Side-chain preferences of a nanobody modelled against amoebiasin-1

A loop-borne tryptophan is the most distinctive residue of the site considered here on amoebiasin-1, from Entamoeba histolytica. Beside it lie a short helical turn and several strands.

Target sequence: MSLTEDNNNTTITIAKGENKEIILHGNPTTGYSWVVDSCEGLSNTVEYVADQHAPGICGCGGKYHIKITGTQTGEGKIVLVYRRPWAPNANDRTFTLKVNVQ

Starting nanobody: EVQLLESGGGEVQPGGSLRLSCAASGFTLSQYYMSWYRQAPGKQREWVSTIAWNGITFYAESVKGRFTISRDNAKNTLYLQMSSLRAEDTAVYYCAKYGYSSSSPNGRLRTYWGQGTLVTVKP

Residues are numbered sequentially along each chain, not by an antibody scheme. All structures and effects come from computation, and none is measured experimentally.

Initially, binder Tyr33, Trp47, Thr50, Phe58 and Tyr98 surround that tryptophan, target Trp86. Binder Trp53 rests on target Pro28 and Tyr48, while binder Tyr100 hydrogen-bonds to the backbone of target Val36. Each candidate is built on and compared with the baseline, the best design so far.

(1) With tyrosine in place of Phe58 and asparagine in place of Gly107, predicted affinity probably goes down. In CDR2, Phe58 lies against target Thr30, Gly31 and Trp86, whereas Gly107 in CDR3 only grazes the strands. The candidate has no reliable pose to explain the result, and the starting design remains the baseline.

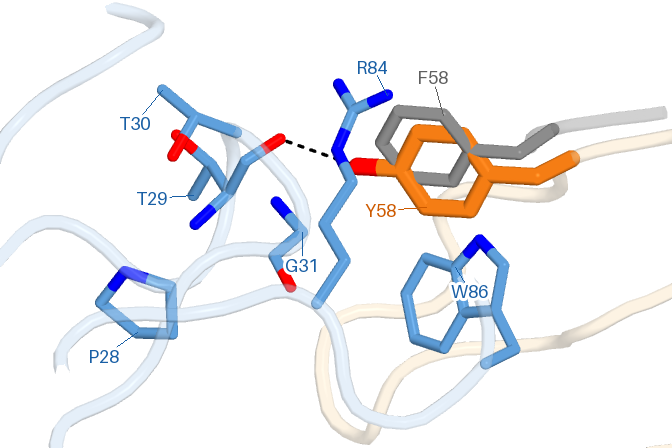
Tyrosine (orange) in place of binder Phe58 (gray), with target Thr30, Gly31 and Trp86 (blue). Only one of the repeated predictions is pictured each time, with dashes for its possible hydrogen bonds; the text follows the consensus of the predictions, so the two can differ.

(2) Modelled with isoleucine in place of Ala52 and threonine in place of Ser102, the nanobody appears a stronger binder. Ala52 in CDR2 has no lasting partner, but isoleucine reaches target Thr29 and Trp86, plausibly burying more nonpolar surface. Position 102 makes no steady contact either way. Binder Phe58 gains target Arg84, and binder Tyr33 loses a hydrogen bond to the backbone of target Gly31. Both replacements enter the baseline.

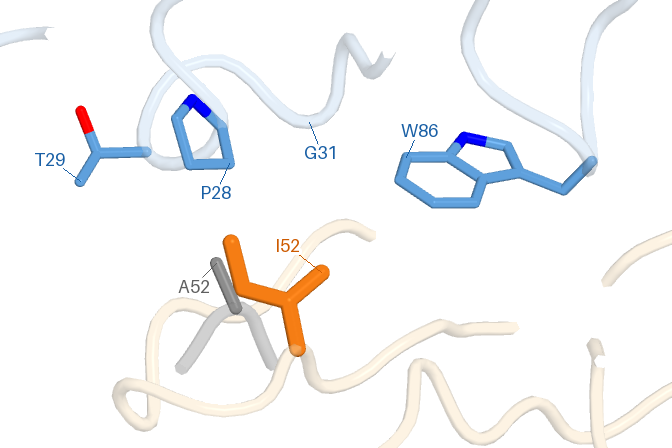
Isoleucine in place of binder Ala52, with target Thr29 and Trp86.

(3) The computed verdict on methionine in place of Tyr33, asparagine in place of Ile52 and aspartate in place of Phe58 is much weaker binding. All three original residues touch target Trp86, and no dependable complex emerges without them. Removing two rings and adding polar groups may leave the indole poorly covered.

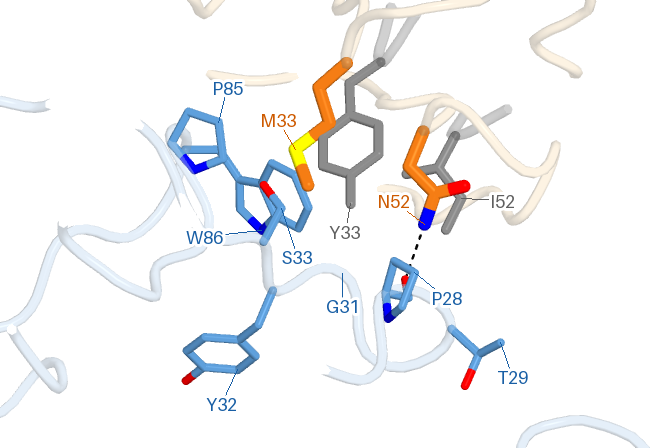
Methionine and asparagine in place of binder Tyr33 and Ile52, with target Pro85 and Trp86.

(4) A candidate with alanine in place of Ile52 and asparagine in place of Gly107 is expected to bind about as well as the baseline. The pose shifts, and Asn107 forms a main-chain hydrogen bond with target Cys39, while position 52 gives up target Thr29 and Trp86. Gain and loss may cancel, and the baseline stands.

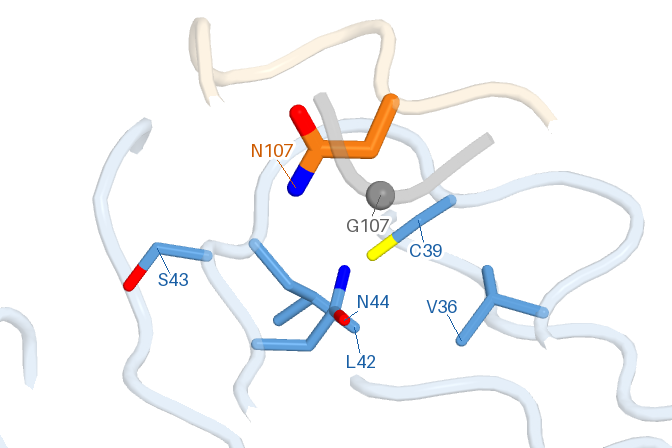
Asparagine in place of binder Gly107, with target Val36, Cys39 and Asn44.

(5) In silico, asparagine in place of Gly107 alone greatly improves affinity over the baseline. Glycine's glancing contacts give way to a backbone hydrogen bond to target Asn44, and binder Arg108 settles on target Val36. Being less flexible than glycine, asparagine may steady CDR3 against the strands. It is carried forward. This candidate differs from the preceding one only at position 52, so isoleucine is favored over alanine there.

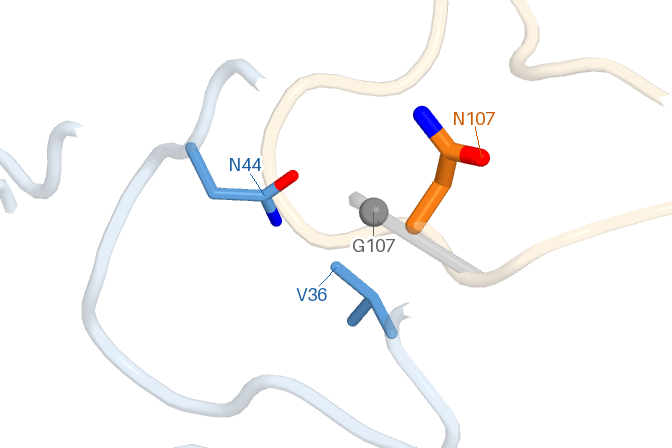
Asparagine in place of binder Gly107, with target Val36 and Asn44.

(6) As for threonine in place of Tyr98 with phenylalanine in place of Pro105, predicted binding is far looser. Threonine scarcely reaches target Pro85, on which the tyrosine rests. Phe105 meets target Thr45 in a shifted pose, but binder Tyr33 loses target Gly31, Ser33 and a hydrogen bond to the Pro28 backbone. New CDR3 contacts apparently do not compensate.

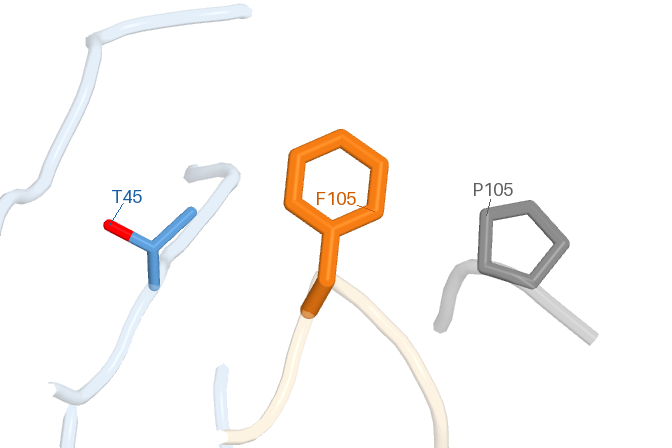
Phenylalanine in place of binder Pro105, with target Thr45 and the old binder overlaid on the new pose.

(7) Predicted affinity falls sharply with valine in place of Tyr100, tryptophan in place of Asn106 and tyrosine in place of Arg108. The original CDR3 residues cover target Val36, Asp37, Cys39 and Val46, and the candidate cannot be placed with confidence. Valine lacks a hydroxyl to bond with the target Val36 backbone, although any of the three replacements could be responsible.

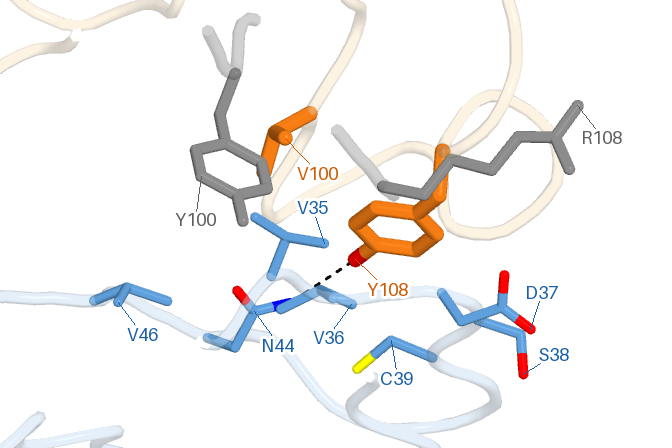
Valine and tyrosine in place of binder Tyr100 and Arg108, with target Val36, Asp37 and Val46.

(8) Modelled with isoleucine in place of Pro105, the nanobody appears a much weaker binder. Proline only brushes target Leu42 and Ser43, whereas isoleucine packs against Ser43 and bonds with the Asn44 backbone. Contacts elsewhere are both gained and lost, giving no clear explanation. The proline ring may help shape CDR3.

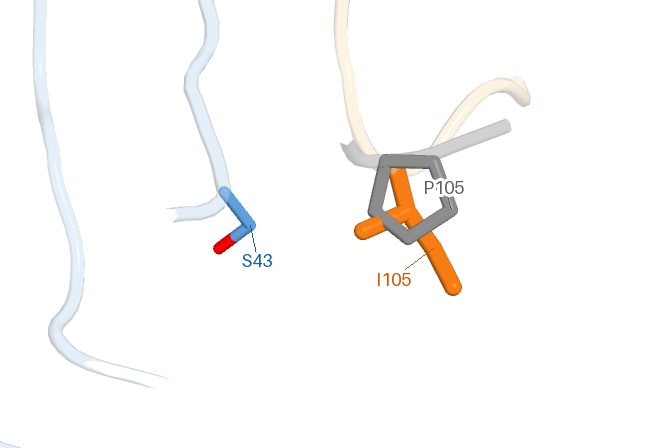
Isoleucine in place of binder Pro105, with target Ser43.

(9) For leucine in place of Tyr33, tyrosine in place of Ile52 and alanine in place of Tyr98, the computed verdict is greatly worsened binding. No trustworthy pose remains. Two rings that rest on target Pro85 disappear, and the larger residue at 52 may crowd target Thr29 and Trp86.

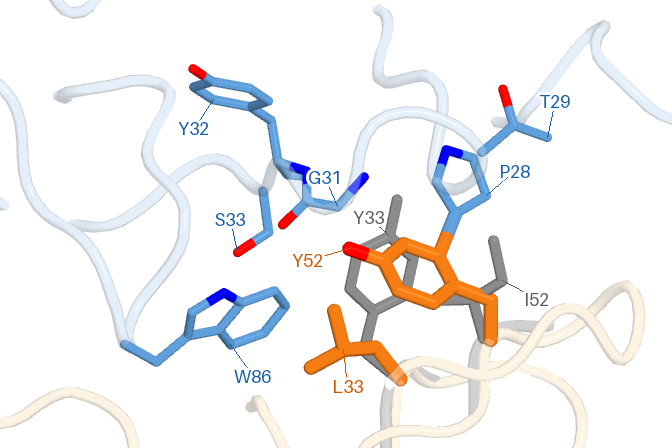
Leucine and tyrosine in place of binder Tyr33 and Ile52, with target Thr29 and Trp86 and the old binder overlaid on the new pose.

(10) With valine in place of Thr50, leucine in place of Ile52 and threonine in place of Phe58, the candidate is expected to bind far worse. Each original CDR2 residue contacts target Trp86, and the new arrangement is uncertain. Valine and leucine are nonpolar, so altered shape or the missing phenyl ring may be at fault.

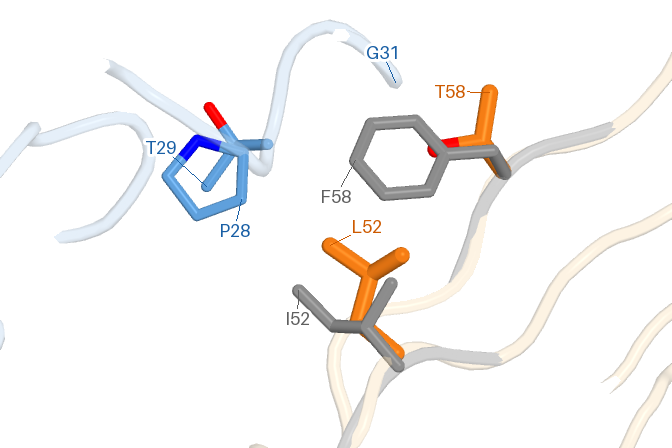
Leucine and threonine in place of binder Ile52 and Phe58, with target Thr29 and Gly31 and the old binder overlaid on the new pose.

(11) In silico, methionine in place of Thr50 lowers affinity steeply relative to the baseline. Threonine sits directly against target Trp86, and this single replacement leaves no credible pose. The space beside the indole is probably too small for a long side chain.

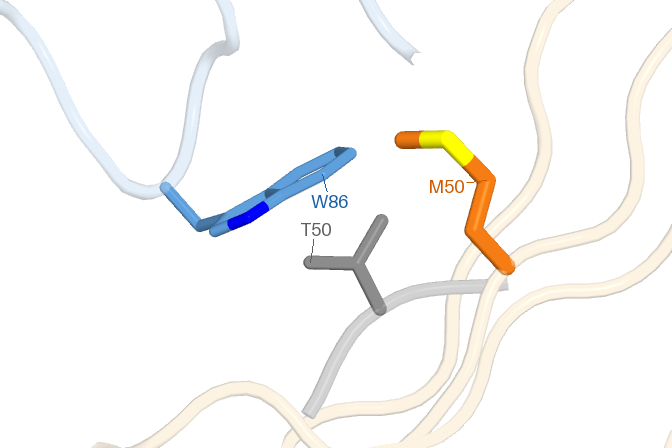
Methionine in place of binder Thr50, with target Trp86.

(12) As for tyrosine in place of Gln31, serine in place of Ile52 and aspartate in place of Asn54, modelled binding is much looser. The complex is poorly defined. Binder Gln31 and Asn54 offer little contact, so suspicion falls on the loss of isoleucine against target Thr29 and Trp86, though the added charge could also matter.

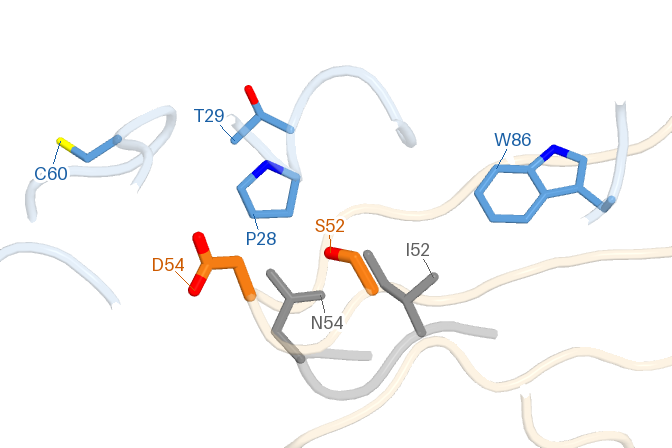
Serine and aspartate in place of binder Ile52 and Asn54, with target Thr29 and Trp86.

(13) With glycine in place of Ile52 and histidine in place of Phe58, predicted affinity drops greatly. No convincing pose is found. Glycine removes one side chain from target Trp86 and histidine makes another smaller and more polar, presumably eroding the same hydrophobic patch.

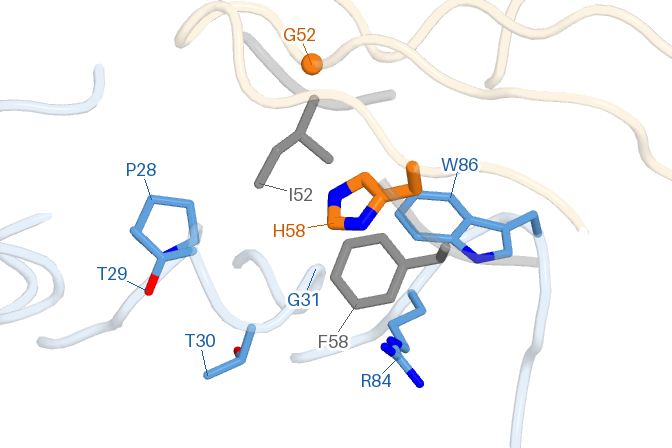
Glycine and histidine in place of binder Ile52 and Phe58, with target Thr29, Arg84 and Trp86.

(14) Modelled with isoleucine in place of Leu29, phenylalanine in place of Tyr33 and serine in place of Asn54, the nanobody appears a stronger binder. In CDR1, Phe33 keeps target Gly31, Ser33, Pro85 and Trp86 but forgoes the hydrogen bond to Pro28, suggesting that the hydroxyl is dispensable. Binder Ile29 and Ser54 make no lasting contact, so the contacts leave the gain unexplained. All three replacements join the baseline.

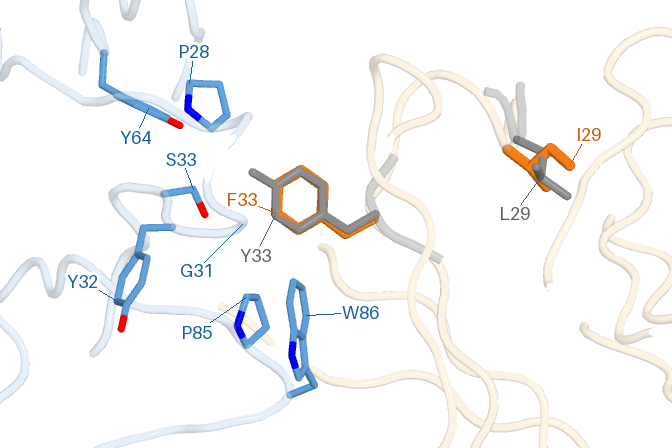
Isoleucine and phenylalanine in place of binder Leu29 and Tyr33, with target Pro28, Pro85 and Trp86.

(15) The computed verdict on isoleucine in place of Thr102 is much poorer binding. Threonine has no steady partner, and isoleucine merely skims target Thr45. However, binder Tyr100 and Leu109 both lose hydrogen bonds to target Val36, with Tyr100 turning to target Trp34, which suggests an indirect disturbance of CDR3.

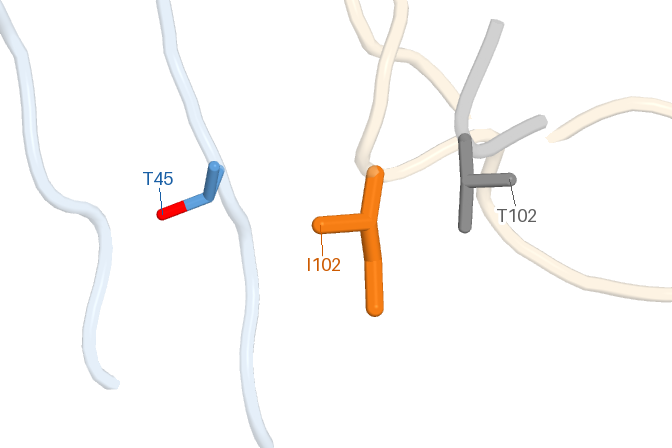
Isoleucine in place of binder Thr102, with target Thr45 and the old binder overlaid on the new pose.

(16) A candidate with tryptophan in place of Phe33, valine in place of Ile56 and arginine in place of Asn106 is expected to bind far worse. Its placement is unresolved. Tryptophan may overfill the space beside target Pro85 and Trp86, while the other replacements put contacts with target Thr29, Cys39 and Gly41 at risk.

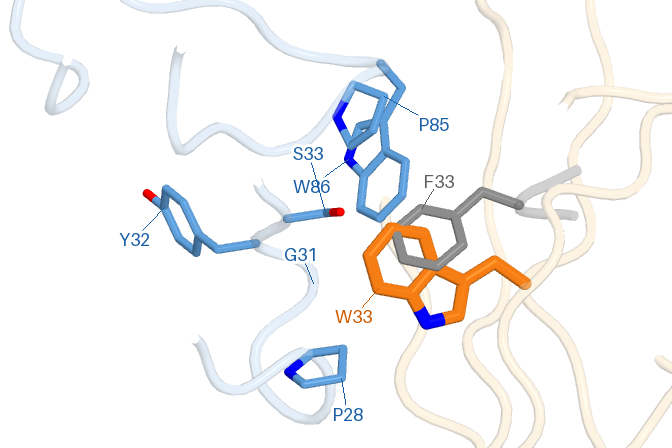
Tryptophan in place of binder Phe33, with target Gly31, Pro85 and Trp86.

(17) In silico, glycine in place of Asn107 brings affinity far below the baseline. The backbone bond to target Asn44 disappears, the pose shifts, and target Val36 loses its hydrogen bond from binder Tyr100 and its contact with binder Arg108. This reversal supports the inference that asparagine organizes the loop.

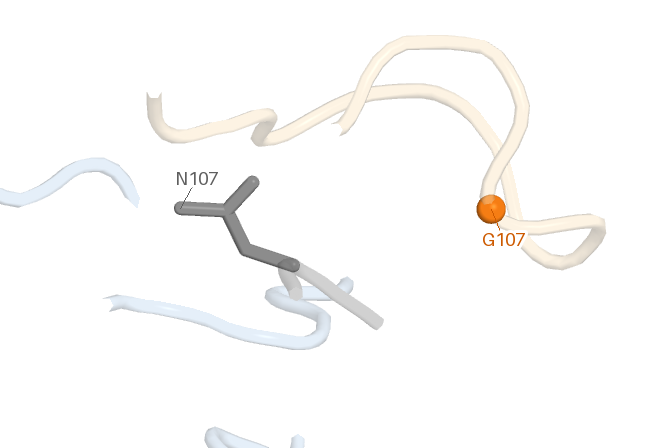
Glycine in place of binder Asn107, with the old binder overlaid on the new pose.

(18) As for leucine in place of Asn106, predicted binding is far looser. Leucine still touches target Cys39 but lacks an amide to bond with the Gly41 backbone. The bonds from binder Tyr100 to target Val36 and from binder Asn107 to target Asn44 also vanish, so these polar contacts seem interdependent.

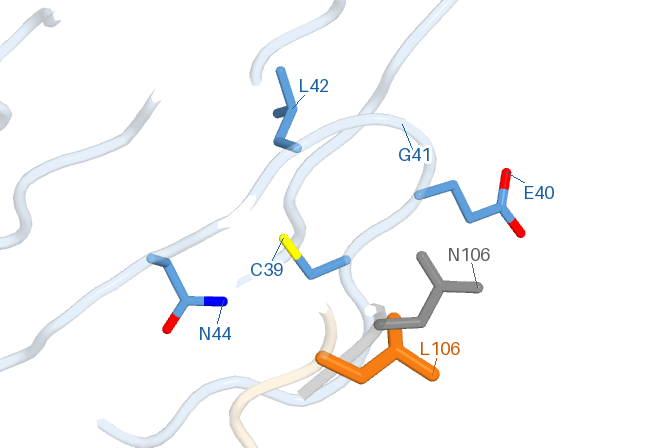
Leucine in place of binder Asn106, with target Cys39, Gly41 and Asn44.

The best design is candidate 14, which differs from the start by Ile29, Phe33, Ile52, Ser54, Thr102 and Asn107. Its interface is confidently modelled, and its predicted binding is far better than that of the starting nanobody.

Final sequence: EVQLLESGGGEVQPGGSLRLSCAASGFTISQYFMSWYRQAPGKQREWVSTIIWSGITFYAESVKGRFTISRDNAKNTLYLQMSSLRAEDTAVYYCAKYGYSTSSPNNRLRTYWGQGTLVTVKP

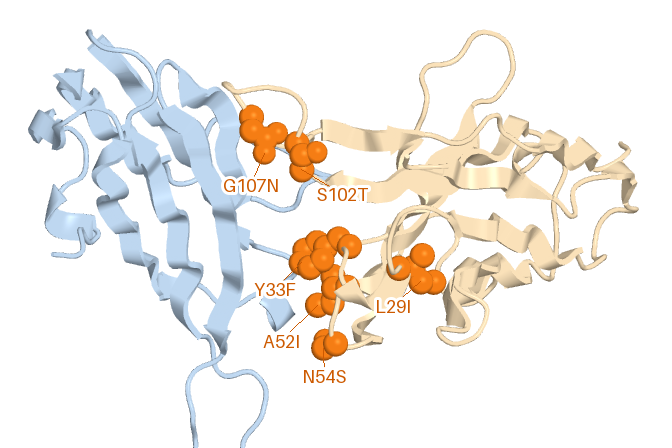
The final complex, with the target pale blue, the binder pale orange and the replaced side chains as orange spheres.

The predictions favor a close-fitting, largely nonpolar enclosure for target Pro85 and Trp86, made of aromatic rings at binder positions 33, 47, 58 and 98 and a compact threonine at 50. Alongside it, hydrophobic Ile52, Trp53 and Ile56 of the binder cover target Pro28 and Thr29. Methionine at 50 and alanine at 52 are disfavored, as are combined replacements that strip rings from this region or make it more polar.

Along the target strands, the predictions favor hydrogen bonds involving backbone atoms: binder Tyr100 and Leu109 to target Val36, binder Asn106 to target Gly41, and binder Asn107 to target Asn44. Binder Thr102 and Pro105 are best retained despite their scant contact, probably because they support the shape of CDR3. Glycine at 107 and the larger hydrophobic residues tried at 102, 105 and 106 are predicted to weaken binding, even where they add a local contact.